# Changing a nanobody's interface with a Xenorhabdus tail fiber assembly protein

This site on a Xenorhabdus tail fiber assembly protein mixed hydrophobic side chains with charged ones across helices, strands and loops. A binder had to cover the oily surfaces without stranding polar groups away from water.

Target sequence: MYYYSAKMNAFYPVEMKQRYIDAGSWPDDGIEVSESVFNEFAIIDPPVGKRRVAGSDGLPAWGDIPPPTPEEWQRSAEREKQRLMNEARDKIAPLQDAVDLEMA

Starting nanobody: QVQLVESGGALVQPGGSLRLSCAASGRTISDLYFRWYRQAPGKEREWVAYIGSDNGHTLYEDSVKGRFTISRDDARNTVYLQMNSLKPEDTAVYYCAAFEFPPRGSYDYWGQGTQVTVSS

Predicted complex (target, then binder):
């Protein structure tokens, strides 16, 4: 069992309620929700193009992800360019990659 | 702050088994909750499995149910993904991710990933 706070857009385990109260951080707008609601909105991947938002009824809901700003587009494109360059290098030296991948 | 390192990824034949490890350092995992994700080349990262506070609180994506088992060993500060009956579709980089509930839980901690390749 979980509490969902629309203000925080966050879930709180009921079993930790006293710990939150003692710390002064228990949400004043919590609504008790089932484990299946928690699984759907916090654990399982969201539907494509959606993110969890607070619904008008105080329960979690799916809302649209806003489009990126031009600056976010530039940073995302630069990271993708760097990934593609790294992948090209990795394909050039396939046997050495097994040794170089000790980090995994 | 916690650092996560995945290991155990390998090349394996279809029908084979692997056990992935996610070793945590910097803090104990007792208040952390874990997911495994995977990302195949050219595809979006997808959720695979979740483990809550103990080994009795697990959830699996439909395509891996009955074949994969997530577990945790808090004494060893490690989370595992046992993968059985592996298929070519399971080929991906596997990532371990951790989160905690508020007030700390604004973002996940991620490992660097481990490559699993299933090919005959």
């Amino acid at each position: 069992m979980y509490y969902y706070s629309a203000k925080m857009n966050a879930f709180y385990p009921v079993e930790m309620k006293q710990r939150y109260i003692d710390a002064g951080s228990w949400p004043d707008d919590g609504i008790e929700v089932s484990e299946s609601v928690f699984n759907e909105f916090a654990i399982i991947d969201p539907p494509v193009g959606k993110r969890r938002v607070a619904g008008s009824d105080g329960l979690p809901a799916w809302g649209d992800i806003p489009p990126p700003t031009p600056e976010e587009w530039q940073r995302s494109a630069e990271r993708e360019k760097q990934r593609l360059m790294n992948e090209a290098r990795d394909k050039i030296a396939p046997l050495q990659d097994a040794v170089d991948l000790e980090m995994a | 702050q916690v650092q996560l390192v995945e290991s155990g990824g390998a090349l394996v034949q279809p029908g084979g088994s692997l056990r992935l490890s996610c070793a945590a350092s910097g803090r104990t995992i007792s208040d952390l909750y874990f997911r495994w994700y995977r990302q195949a080349p050219g595809k979006e990262r997808e959720w695979v499995a979740y483990i809550g506070s103990d080994n009795g609180h697990t959830l699996y994506e439909d395509s891996v149910k009955g074949r994969f088992t997530i577990s945790r060993d808090d004494a060893r500060n490690t989370v595992y993904l046992q993968m059985n009956s592996l298929k070519p579709e399971d080929t991906a980089v596997y990532y371990c991710a951790a989160f905690e509930f508020p007030p700390r839980g604004s973002y996940d901690y991620w490992g660097q990933g481990t490559q699993v390749t299933v090919s005959s």

The structures and binding outcomes were all computed predictions, with no measurements behind them. Numbering is sequential along each chain and follows no antibody scheme. Each mutant was built on and compared with the running best, initially the starting nanobody, and its changes were carried forward only where stated.

## Gly52Ser and Tyr107Glu

Neither Gly52 in the binder's CDR2 loop nor Tyr107 in CDR3 touched the target steadily. Predicted binding after these changes was much weaker. The mutant could not be placed reliably, and the old contacts offered no explanation.

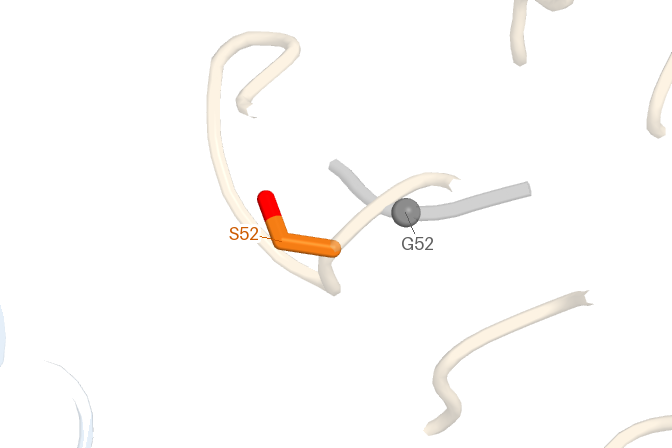
Gly52Ser, with no target residue near enough to draw; close-ups show old side chains gray, new ones orange and target residues blue. These views use one predicted model apiece and draw its polar contacts as dashes; the text counts only contacts that most of the models share.

## Tyr33Leu, Arg35Met and Phe101Leu

In CDR1, Tyr33 grazed target Met16 and Arg35 hydrogen-bonded to target Ala42's backbone. CDR3's Phe101 lay against target Tyr2, Pro13 and Phe38. The changes were predicted to weaken binding greatly. No dependable pose emerged. Lost aromatic packing was one plausible cause.

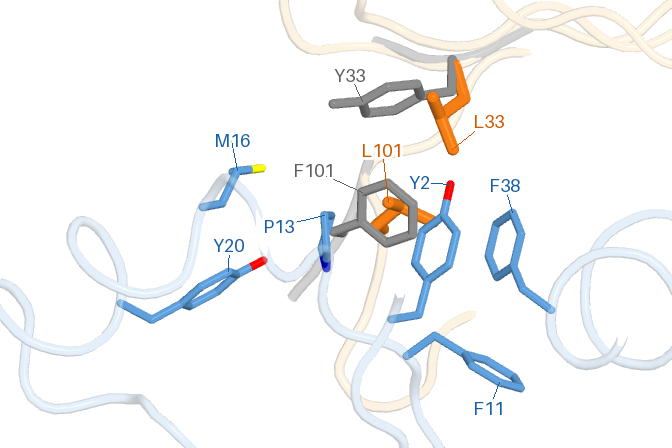
Phe101Leu and Tyr33Leu with target Tyr2, Pro13, Met16 and Phe38.

## Tyr33His, Tyr50Phe and Pro102Gln

Tyr33 brushed target Met16, CDR2's Tyr50 rested on target Ile43, and CDR3's Pro102 met target Tyr12 while making a backbone hydrogen bond with target Tyr20. The combination was predicted to be highly detrimental. Its placement was uncertain, and no single change could be blamed.

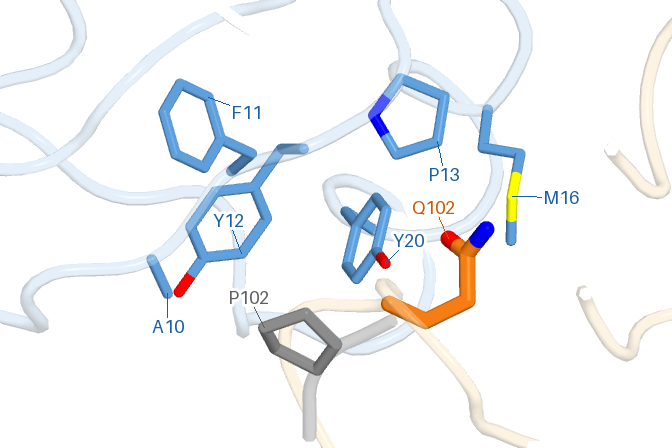
Pro102Gln with target Tyr12 and Tyr20.

## Pro103Val and Tyr107Glu

Both CDR3 residues lacked steady target contacts. Introducing the changes raised predicted affinity, making this the running best.

Val103 formed a backbone-to-backbone hydrogen bond with target Phe11, in a strand. Binder Pro102 traded its bond to target Tyr20 for packing, while binder Phe101 and Arg104 gained backbone hydrogen bonds with target Tyr20 and Arg52, respectively. Replacing proline frees a backbone NH and relaxes the chain, which may have helped in this pose. Glu107 found no steady partner.

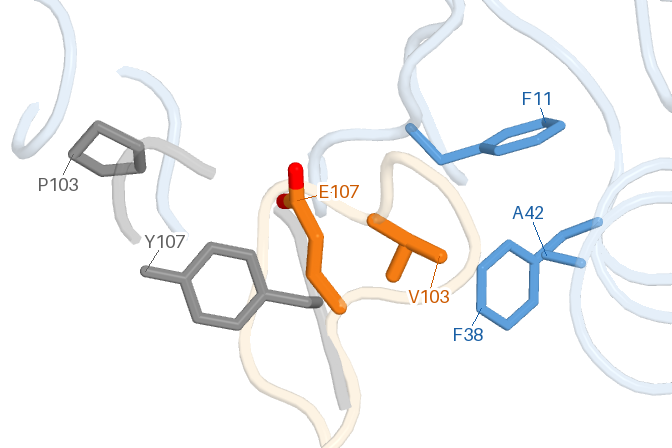
Pro103Val and Tyr107Glu with target Phe11, Phe38 and Ala42.

## Pro102Arg, Val103Gly, Glu107Tyr and Asp108Asn

Within CDR3, Pro102 lay against target Tyr12 and Tyr20, Val103 bonded to target Phe11, and Glu107 and Asp108 had no steady partners. The changes made modelled binding much weaker. No reliable pose was found; bulky arginine beside flexible glycine may have unsettled the loop.

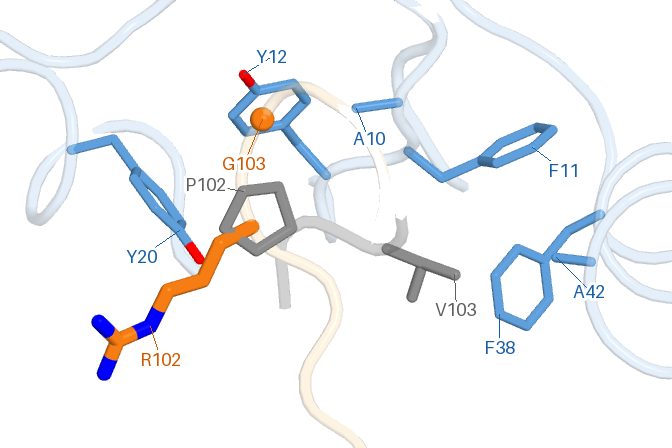
Val103Gly and Pro102Arg with target Phe11, Tyr12 and Tyr20.

## Tyr50His and Phe99Glu

Tyr50 and CDR3's Phe99 both pressed against target Ile43. Predicted binding after the changes was far weaker. The complex was poorly defined, plausibly because polar histidine and charged glutamate make poor covers for an isoleucine.

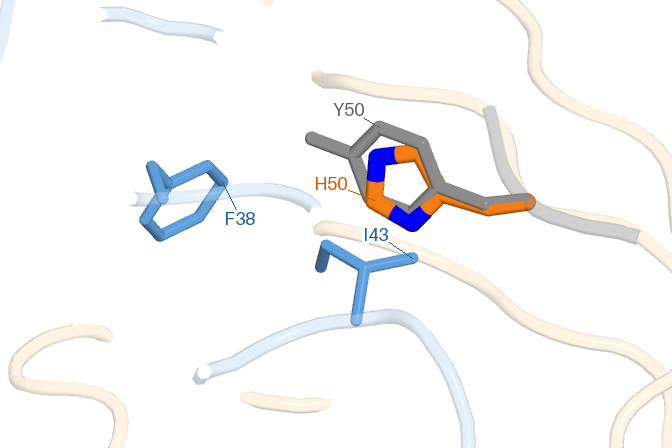
Tyr50His with target Phe38 and Ile43.

## Pro102Ile and Val103Pro

Pro102 contacted target Tyr12 and Tyr20, and Val103 paired with target Phe11's backbone. The changes were predicted to weaken binding sharply. No trustworthy pose remained. Proline may have broken that pairing, although branched isoleucine could also have fitted badly.

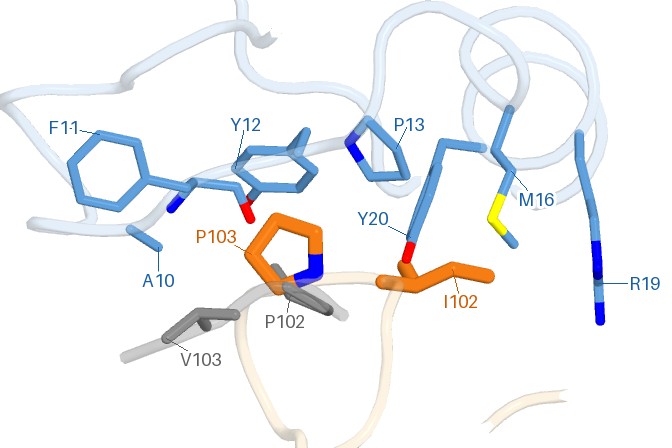
Val103Pro and Pro102Ile with target Phe11, Tyr12 and Tyr20.

## Gly52Ser, Asp54Ser, His57Ser and Pro102Thr

In CDR2, Gly52 and Asp54 had no steady contacts, while His57 leaned on and hydrogen-bonded to target Glu35. Pro102 rested on target Tyr12 and Tyr20. The set was predicted to be beneficial and was carried forward.

The pose shifted. Ser57 kept the hydrogen bond, Thr102 made a backbone bond with target Tyr20, and Ser52 and Ser54 only skimmed the surface. Binder Asn55 bonded to target Glu35, while binder Phe101 and Val103 gained packing against target Met16 and Arg19, respectively. These gains perhaps outweighed the losses, which included binder Asp31's salt bridge to target Arg19.

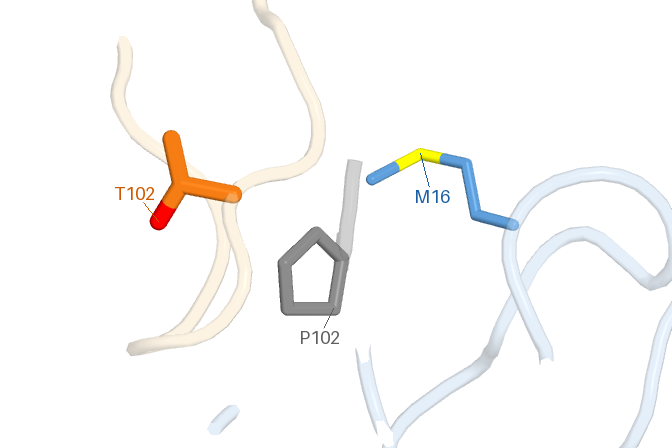
Pro102Thr with target Met16.

## Ser57Arg and Gly105Phe

Ser57 hydrogen-bonded to target Glu35; CDR3's Gly105 had no steady contact. The changes made predicted binding much weaker. Although arginine could in principle pair with glutamate, the mutant had no clear placement, and either larger side chain might have caused crowding.

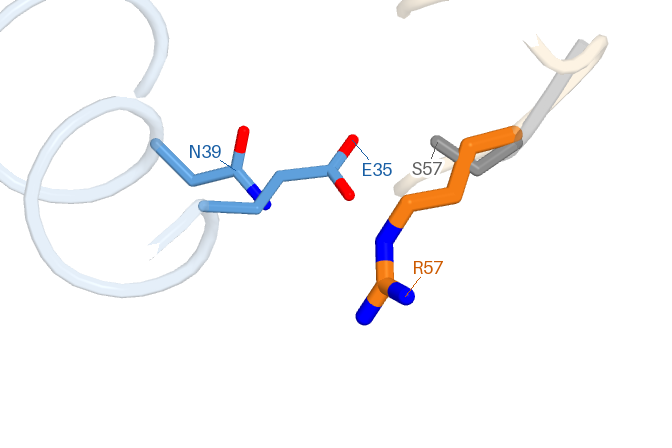
Ser57Arg with target Glu35 and Asn39.

## Arg35Met, Asn55Ser and Ser106Arg

Arg35 bonded to target Ala42's backbone, CDR2's Asn55 bonded to target Glu35, and CDR3's Ser106 grazed target Met103. Predicted binding after the changes was stronger, and this became the running best.

In a shifted pose, Met35 had no steady contact and Ser55 only brushed target Glu35, but Arg106 took over the bond to target Ala42. Arginine donates hydrogen bonds well to backbone carbonyls, and may have reached this one more comfortably from CDR3. The earlier Arg35Met mutant had lacked this replacement and had also altered Tyr33 and Phe101.

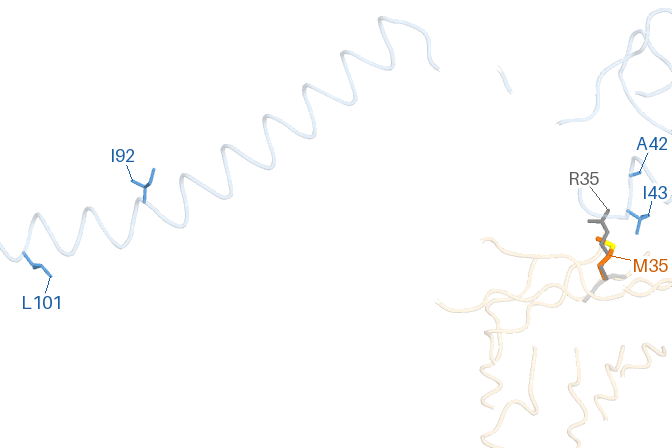
Arg35Met with target Ala42 and Ile43.

## Ser55Arg, Leu59Ile and Phe101Ile

Ser55 skimmed target Glu35, CDR2's Leu59 rested on target Asn39, and Phe101 nestled among target Tyr2, Pro13, Met16 and Phe38. The changes were predicted to weaken binding greatly.

Arg55 had no steady partner, and Ile59 added contacts with target Ile43 and Ile44. Ile101 lost target Tyr2 and Met16, suggesting that a short, branched side chain could not span the surface as the ring had.

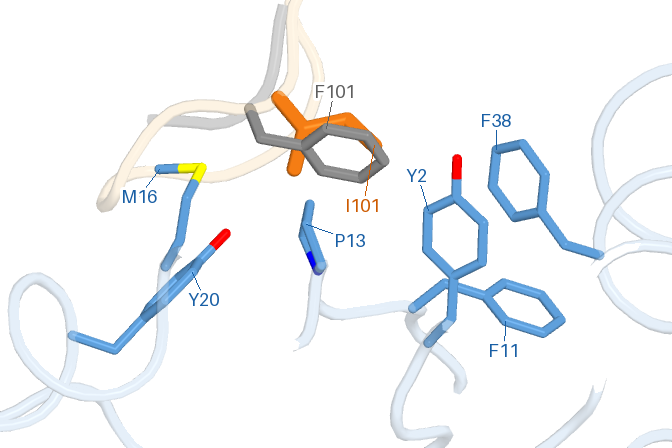
Phe101Ile with target Tyr2, Pro13, Met16 and Phe38.

## Ser57Lys, Val103Pro and Arg106Leu

Ser57 bonded to target Glu35, and Arg106 to target Ala42. Val103 now lay against target Arg19, Tyr20 and Ala23, with a backbone hydrogen bond to target Ser25. The combination was predicted to be highly detrimental.

The pose moved, yet Pro103 kept valine's contacts. Lys57 merely brushed target Glu35 and Asn39, and Leu106 target Pro94 and Leu95. Binder Ser55 gained a bond to target Glu35, while binder Phe99 left target Phe38. The lost bonds at binder positions 57 and 106 seemed the likelier causes.

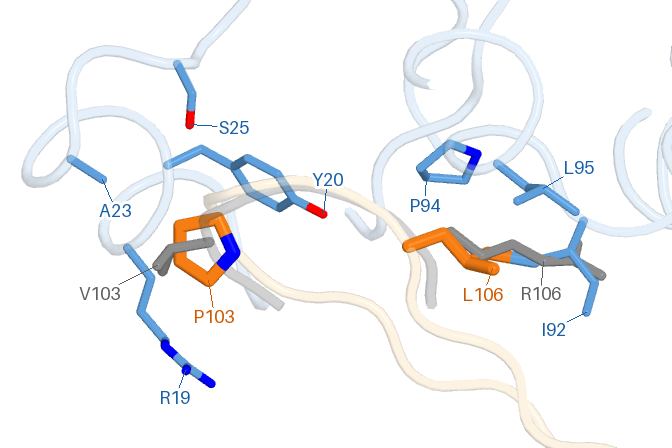
Val103Pro and Arg106Leu with target Arg19, Tyr20, Pro94 and Leu95.

## Leu59Trp and Phe101Met

Leu59 touched target Asn39, and Phe101 covered the patch around target Pro13. Introducing the changes lowered predicted affinity steeply. No dependable pose emerged; tryptophan's bulk or the loss of phenylalanine's flat ring could have been responsible.

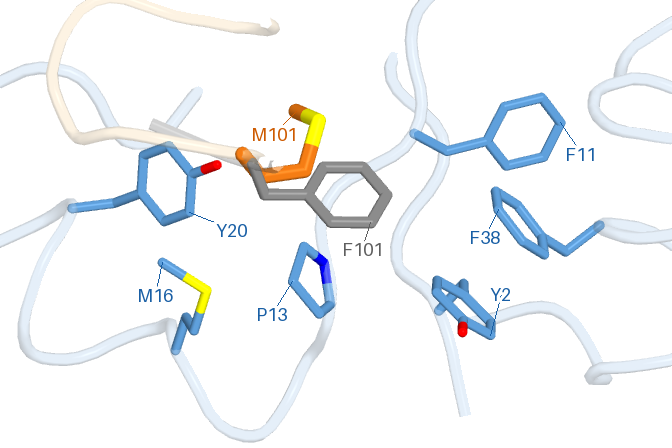
Phe101Met with target Tyr2, Pro13, Met16 and Phe38.

## Tyr50Phe and Thr102Ser

Tyr50 rested on target Ile43, and Thr102 made a backbone bond with target Tyr20. The changes made modelled binding weaker. Both interactions survived, so the contacts did not explain the cost of removing a hydroxyl and a methyl group.

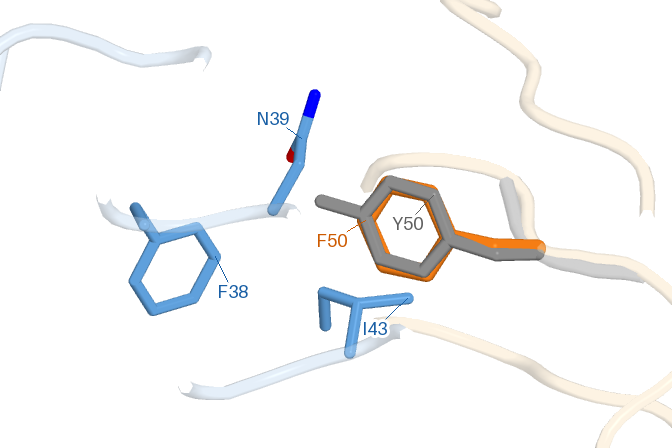
Tyr50Phe with target Phe38, Asn39 and Ile43.

## Ser54Asp and Ser55Asn

These CDR2 serines lightly touched target Glu15 and Glu35, respectively. Predicted binding after the changes was about the same, and the running best stood. Asp54 brought a like charge near target Glu15, while Asn55 still just grazed target Glu35. Both positions were probably peripheral enough to tolerate these changes.

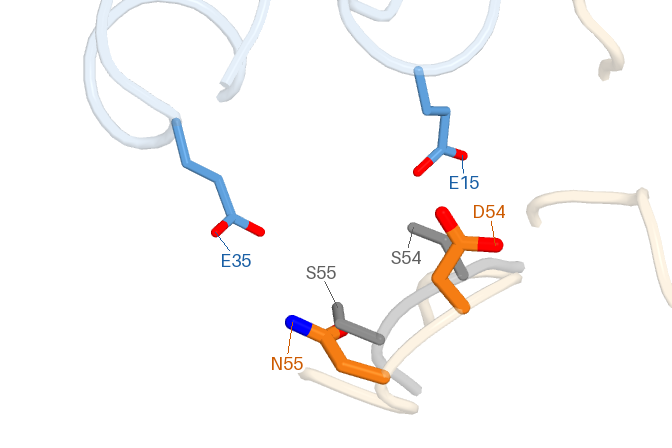
Ser54Asp and Ser55Asn with target Glu15 and Glu35.

## Tyr50Pro, Ser57Tyr, Leu59Val and Phe101Val

The three CDR2 residues met target Ile43, Glu35 and Asn39, respectively, and Phe101 covered its hydrophobic patch. The changes were predicted to weaken binding severely. The binder could not be positioned reliably, perhaps because several contacts were disturbed at once.

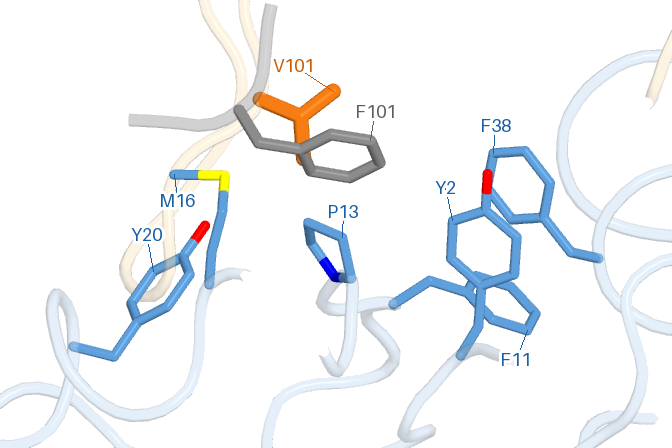
Phe101Val with target Tyr2, Pro13, Met16 and Phe38.

## Phe101Val, Thr102Phe and Arg106Trp

Phe101 occupied the same patch, while Thr102 and Arg106 bonded to target Tyr20 and Ala42, respectively. The set was predicted to be highly detrimental. Its pose was uncertain, suggesting that rings elsewhere in CDR3 could not replace the lost ring and arginine.

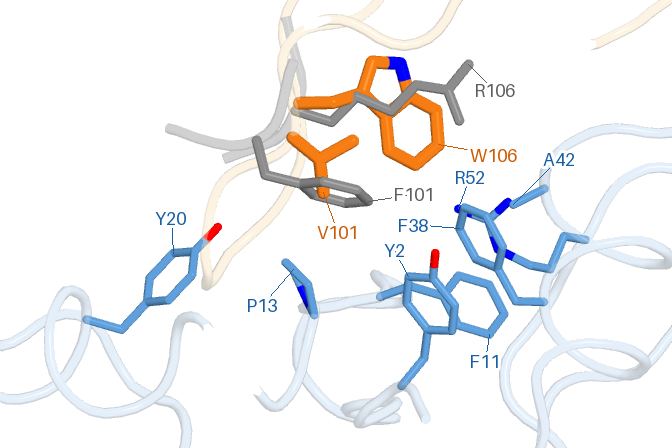
Phe101Val and Arg106Trp with target Pro13, Phe38, Ala42 and Arg52.

## What this target wanted from a binder

The overall best was the mutant that added Arg35Met, Asn55Ser and Ser106Arg to Gly52Ser, Asp54Ser, His57Ser, Pro102Thr, Pro103Val and Tyr107Glu. Its interface was confidently modelled, and its predicted binding far exceeded the start's.

Final sequence: QVQLVESGGALVQPGGSLRLSCAASGRTISDLYFMWYRQAPGKEREWVAYISSSSGSTLYEDSVKGRFTISRDDARNTVYLQMNSLKPEDTAVYYCAAFEFTVRGREDYWGQGTQVTVSS

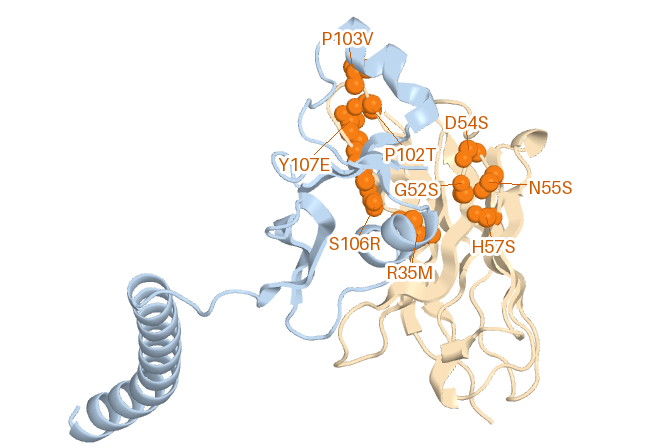
The final complex, with the target pale blue, the binder pale orange and side chains differing from the start as orange spheres.

The predictions favored aromatic cover for two hydrophobic patches. Binder Phe101 spanned target Tyr2, Pro13, Met16 and Phe38, while binder Tyr50, Phe99 and framework Trp47 gathered around target Ile43. Medium aliphatic side chains completed the packing, with Leu59 on target Asn39 and Val103 on the target helix bearing Arg19, Tyr20 and Ala23.

Around this core, they favored small, polar Ser57 for target Glu35, Thr102 beside target Tyr20, and Arg106 for target Ala42's backbone. Binder positions 54 and 55 tolerated modest polar changes.

They disfavored mutants with a nonaromatic residue at binder position 101, a large residue at 57, or histidine and glutamate against target Ile43. Because every mutant combined changes, these preferences for individual positions remained inferences.